# Editing a nanobody against an Arm DNA-binding domain

A binder at this site must cover a surface that mixes greasy and charged chemistry. The target, an Arm DNA-binding domain-containing protein from Gammaproteobacteria, presents helices and loops in which aliphatic and aromatic side chains lie among acidic and basic ones. The problem is to bury the nonpolar groups without stranding a charge.

Target sequence: MALSDTKLRGLYGKPYSGPAEITDGDGLSVRITPAGTITFQYRYRWNGKPVRLTVGRYPSTSLKDARVIVGEMRALYMKGVNPKNYFAPSDGELNRPGNP

Starting nanobody: QVQLVESGGGLVRPGGSLRLSCAASGSDVSDYSMGWYRQAPGKQRELVARISSSGVTNYADSVKGRFTISRDNAKNAVYLQMNSLKPEDTAVYYCNALDVYGTGEVYWGQGTQVTVSS

All structures and binding effects here are computed, not measured. Residues are numbered sequentially along each chain, not by an antibody scheme. Each mutant is made from the incumbent, the best nanobody so far, and compared with it.

## 1. Position 96

With p.Asn96Ser in CDR3, predicted binding is greatly reduced. Asn96 only grazes target Tyr86, and the shorter serine makes no steady contact. Binder Tyr37, Leu47 and Val100 lose their packing against target Tyr86, Phe87 and Leu76, respectively, although other contacts form. The asparagine may therefore help position its neighbours.

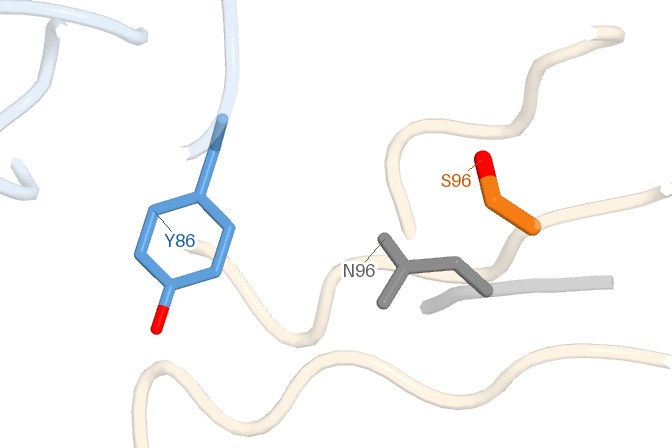
Close-up of p.Asn96Ser near target Tyr86, with the old side chain gray, the new one orange and target residues blue. Dashes in these pictures mark polar contacts in a single prediction; some don't hold up in repeat predictions, and the text doesn't count them.

## 2. Position 100

The CDR3 edit p.Val100Met sharply reduces predicted binding. Val100 rests against target Glu72 and Leu76, whereas the mutant cannot be placed reliably on the target. A long, flexible methionine may fit this helical surface less well than a compact, branched valine.

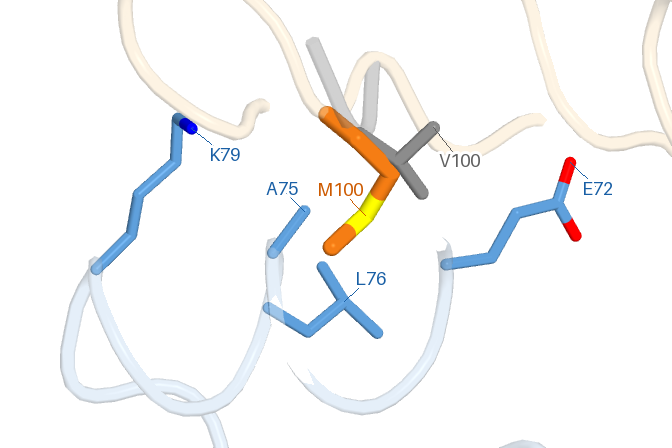
The p.Val100Met mutant laid onto the incumbent's pose, with target Glu72, Ala75, Leu76 and Lys79.

## 3. Positions 28 and 29

Together, p.Asp28Ser and p.Val29Ile improve predicted binding, and this mutant becomes the incumbent. Neither CDR1 position touches the target steadily, before or after. Elsewhere, binder Leu47 gains contact with target Pro89, and the backbone of binder Ser53 hydrogen-bonds to target Glu72. The benefit appears indirect and cannot be assigned to either edit alone.

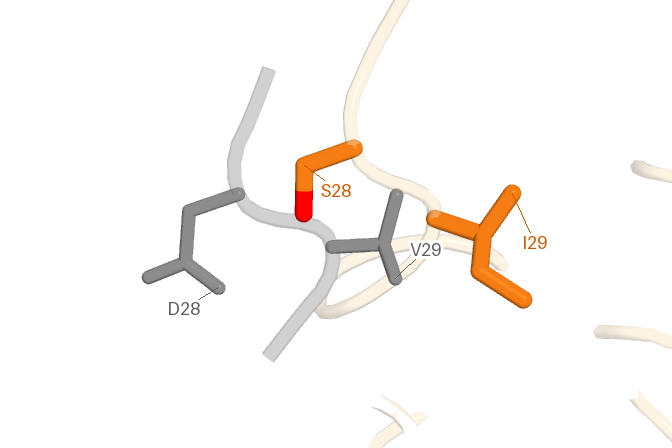
Close-up of p.Asp28Ser and p.Val29Ile, with no target residue near enough to draw.

## 4. Positions 96 and 106

Combining p.Asn96Tyr and p.Val106Phe in CDR3 greatly reduces predicted binding. Tyr96 still only brushes target Tyr86, while Phe106 gives up the valine's contact with that ring for target Asn85 and Pro89. Binder Tyr37 loses both its packing and its hydrogen bond to Tyr86. The added aromatic bulk may crowd this region, but the two effects cannot be separated.

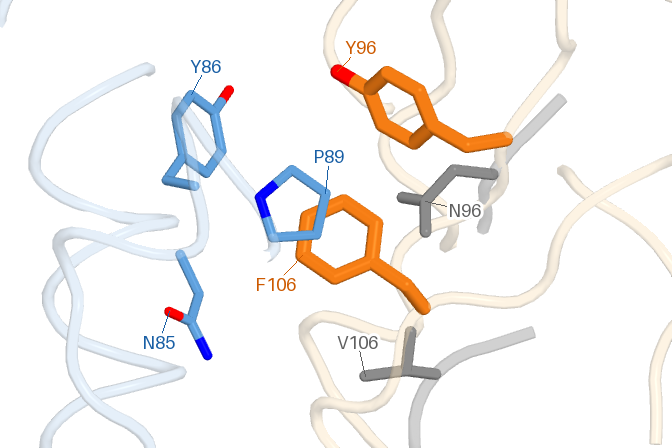
Close-up of p.Val106Phe and p.Asn96Tyr with target Asn85, Tyr86 and Pro89.

## 5. Position 106

With p.Val106Ala, predicted binding is improved, giving a new incumbent. Alanine keeps the contact with target Tyr86, while binder Glu46 and Asn58 gain contacts with target Ser90 and Ile69, respectively. A methyl group seems sufficient beside the ring, and the smaller side chain may let the proteins settle together more easily.

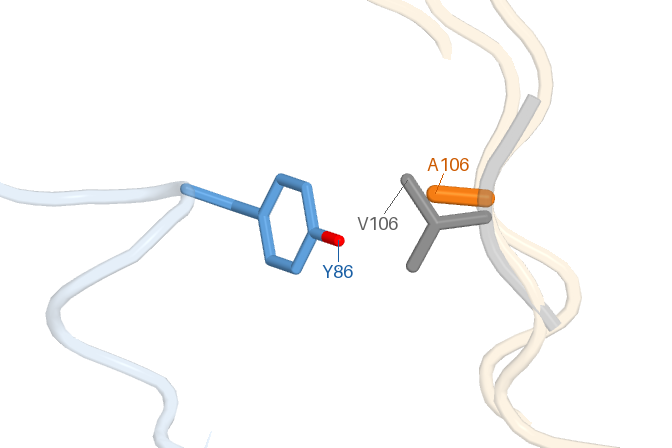
Close-up of p.Val106Ala beside target Tyr86.

## 6. Position 53

In CDR2, p.Ser53Asp causes a large reduction in predicted binding. The backbone of Ser53 donates a hydrogen bond to target Glu72, but the mutant has no dependable modelled position. Repulsion between the new carboxylate and that glutamate is a plausible cause.

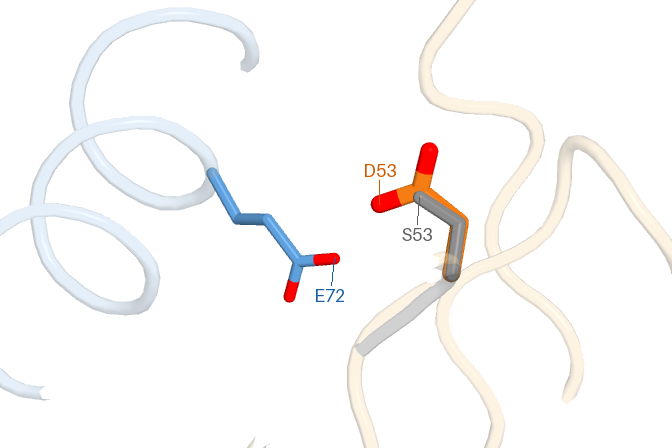
The p.Ser53Asp mutant laid onto the incumbent's pose, with target Glu72.

## 7. Position 56

For p.Val56Tyr, also in CDR2, predicted binding is strongly reduced. Valine nestles against target Asp65, Val68 and Ile69. Tyrosine keeps the first two and reaches target Lys64 with a hydrogen bond, but abandons Ile69. The new polar contact apparently cannot make up for the valine's close nonpolar fit.

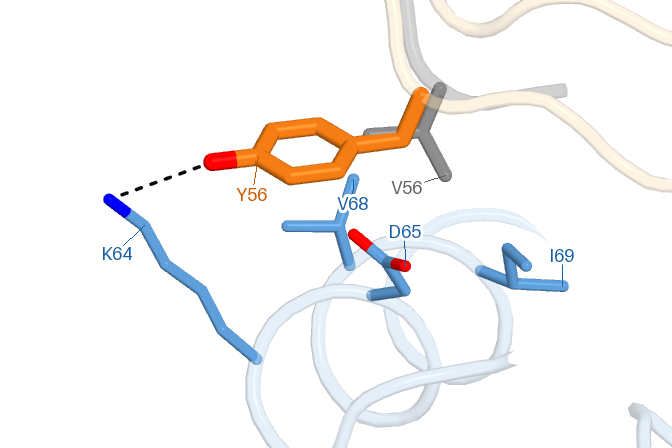
Close-up of p.Val56Tyr with target Lys64, Asp65, Val68 and Ile69.

## 8. Position 57

The edit p.Thr57Asp leaves predicted binding essentially unchanged, so the incumbent stays. Thr57 in CDR2 lies at the fringe of target Ile69, and aspartate makes no lasting contact. A negative charge seems tolerable where little is buried.

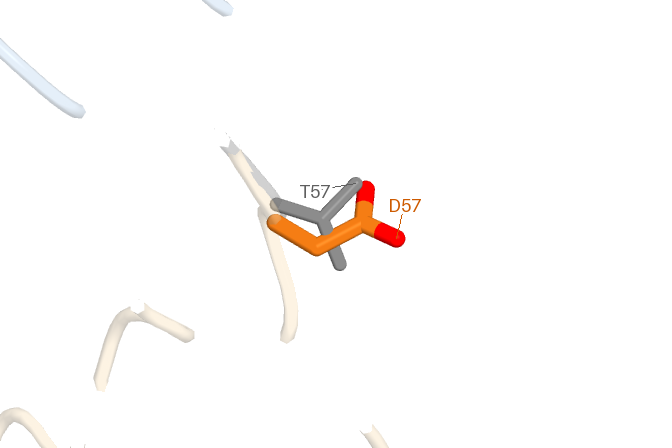
Close-up of p.Thr57Asp, with no target residue near enough to draw.

## 9. Position 56

With p.Val56His, predicted binding is greatly reduced. Histidine retains target Val68 but loses Asp65 and Ile69, and the backbone bond from binder Ser53 to target Glu72 disappears. Both rings tried here forfeit Ile69, suggesting that this patch suits a compact aliphatic side chain.

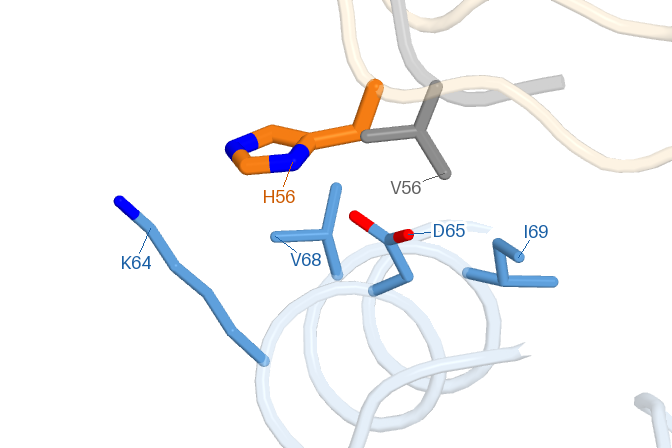
Close-up of p.Val56His with target Lys64, Asp65, Val68 and Ile69.

## 10. Position 102

After p.Gly102Tyr in CDR3, predicted binding is about the same, and the edit is not kept. Glycine and tyrosine both merely skim target Lys79. The backbone hydrogen bond to that lysine passes from binder Val100 to Tyr101, and binder Leu98 gains contact with target Leu76. The added ring itself seems to find little to bury.

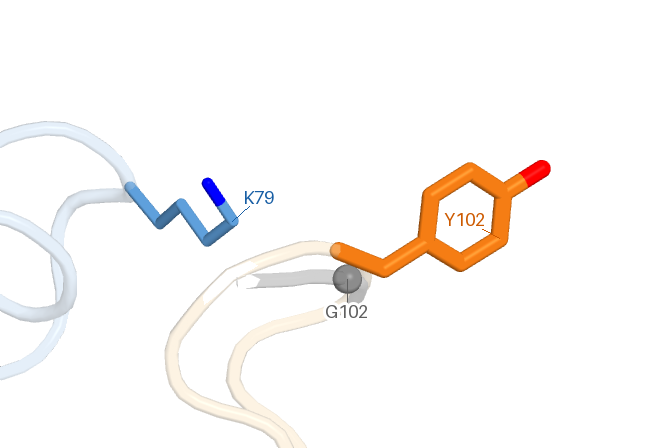
Close-up of p.Gly102Tyr near target Lys79.

## 11. Position 96

The p.Asn96Ile mutant shows reduced predicted binding. Where asparagine grazed target Tyr86, isoleucine lies against target Pro89, and the nanobody shifts. Binder Ser33 trades its hydrogen bond to target Glu72 for one to Tyr86, while binder Tyr37 leaves Tyr86 to bond with the backbone of target Phe87. Every mutant at position 96 loosens Tyr37 from Tyr86, consistent with a supporting role for asparagine.

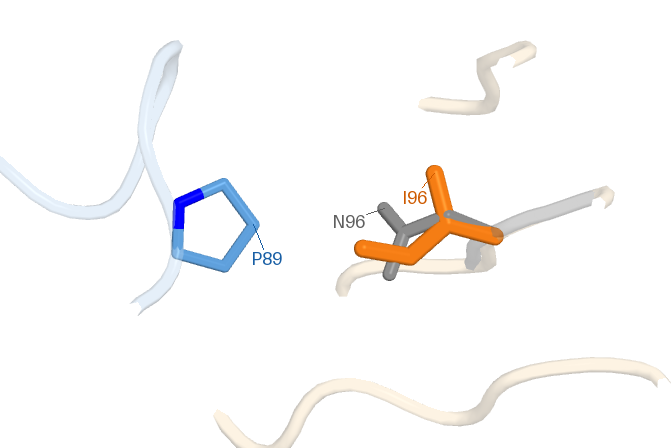
Close-up of p.Asn96Ile with target Pro89, the incumbent laid onto the mutant's pose.

## 12. Positions 98 and 103

The CDR3 pair p.Leu98Pro and p.Thr103Val reduces predicted binding by a wide margin. In the incumbent, Leu98 covers target Tyr86 and Phe87, while Thr103 hardly reaches target Lys79. The mutant yields no trustworthy arrangement of the complex. Proline removes the leucine's nonpolar reach and constrains the backbone, making it the likelier cause, but neither edit is tested alone.

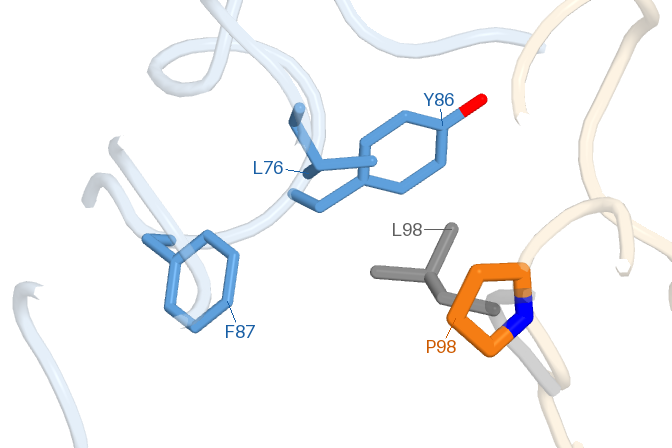
Close-up of p.Leu98Pro, with the mutant laid onto the incumbent's pose beside target Leu76, Tyr86 and Phe87.

## 13. Position 31

With p.Asp31Thr in CDR1, predicted binding is improved, and the mutant takes over as incumbent. Neither side chain holds a steady target contact. Binder Tyr37 gains target Pro89, while the contact of binder Glu46 with target Ser90 and the salt bridge from binder Asp61 to target Arg57 are lost. These exchanges do not explain the gain. Removing a negative charge may help against a helix bearing acidic residues.

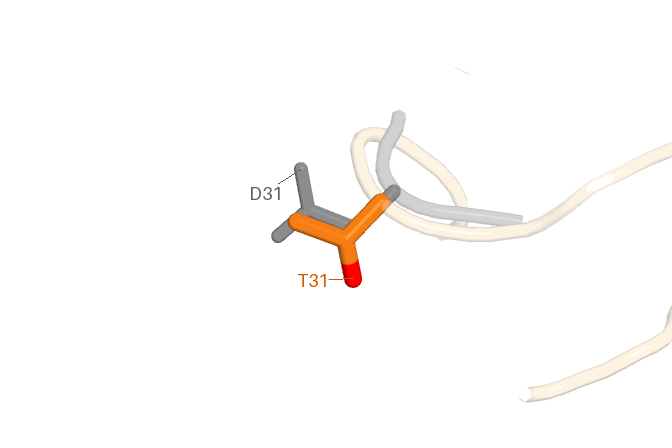
Close-up of p.Asp31Thr, with no target residue near enough to draw.

## 14. Position 53

Introducing p.Ser53Arg leaves predicted binding effectively unchanged, and serine is retained. The backbone hydrogen bond to target Glu72 gives way to a glancing contact, while binder Tyr101 comes to rest on that glutamate. Tolerating arginine but not aspartate fits the idea of charge repulsion, although the positive charge forms no salt bridge.

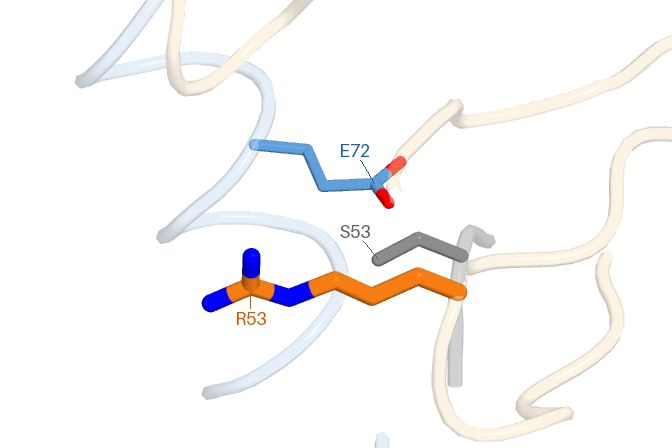
Close-up of p.Ser53Arg near target Glu72.

## 15. Position 52

For p.Ser52Tyr in CDR2, the reduction in predicted binding is large. Serine lightly touches target Val68 and Glu72, whereas tyrosine presses against Ile69, Glu72 and Phe87. New hydrogen bonds form elsewhere, but binder Tyr37 and Leu47 lose target Pro89, and binder Arg45 loses target Pro97. The ring may act as a wedge, gaining local contact while lifting the framework off the target's loop.

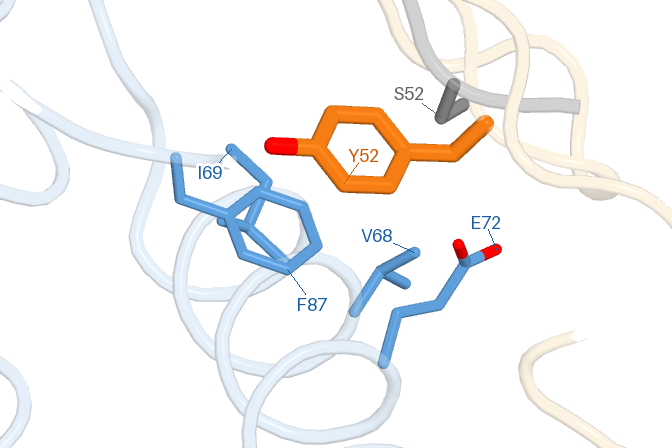
Close-up of p.Ser52Tyr with target Val68, Ile69, Glu72 and Phe87.

## 16. Position 54

With p.Ser54Leu in CDR2, predicted binding is roughly unchanged, and the incumbent stands. Leucine turns a marginal contact with target Val68 into real packing, and binder Glu46 regains target Ser90. However, binder Tyr37 and Trp108 lose target Pro89 and Leu94, respectively, which may cancel the benefit.

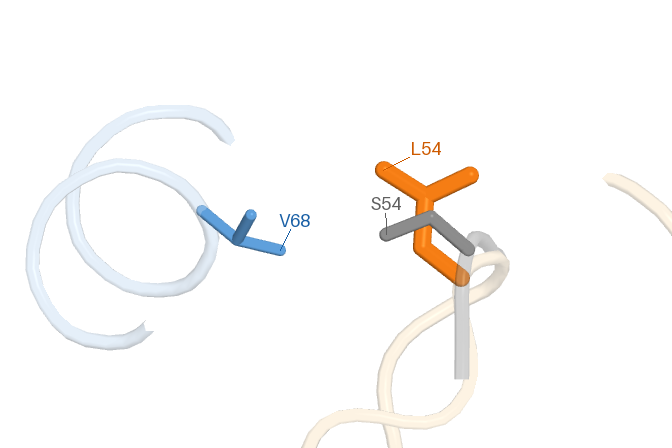
Close-up of p.Ser54Leu beside target Val68.

## What this target wants from a binder

The best design carries p.Asp28Ser, p.Val29Ile, p.Asp31Thr and p.Val106Ala. Its predicted binding is greatly improved over the start, and its interface is modelled with confidence.

Final nanobody: QVQLVESGGGLVRPGGSLRLSCAASGSSISTYSMGWYRQAPGKQRELVARISSSGVTNYADSVKGRFTISRDNAKNAVYLQMNSLKPEDTAVYYCNALDVYGTGEAYWGQGTQVTVSS

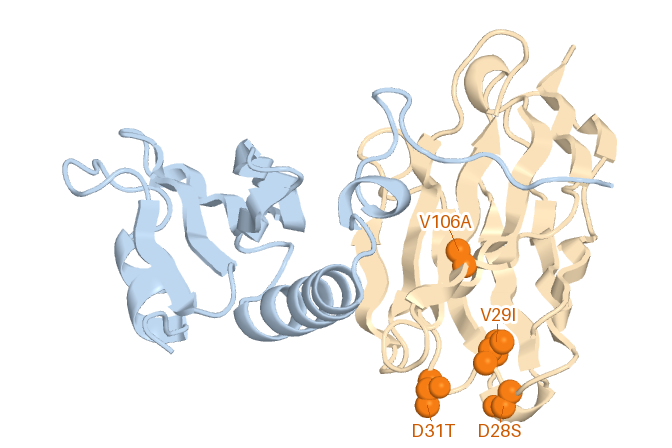
The final complex, with the target pale blue, the binder pale orange and side chains that differ from the start as orange spheres.

The predictions favor nonpolar cover for target Tyr86 and Phe87. Binder Tyr37, Leu98, Ala106 and Trp108 surround Tyr86, with Tyr37 also hydrogen-bonding to its backbone, while binder Leu47 and Arg50 lie against Phe87. Framework residues extend this surface over target Pro89, Leu94 and Pro97.

Along the helix bearing target Glu72, the predictions favor compact valines at binder positions 56 and 100, with hydrogen bonds to the glutamate from Ser33 and the Ser53 backbone. They also favor asparagine at 96, small side chains at 52 and 106, and a CDR1 with fewer acidic residues.

The edits to avoid are aspartate at 53, rings at 52 or 56, methionine at 100 and, less certainly, proline at 98. Added contact at one position is not expected to help if it loosens the rest of the interface.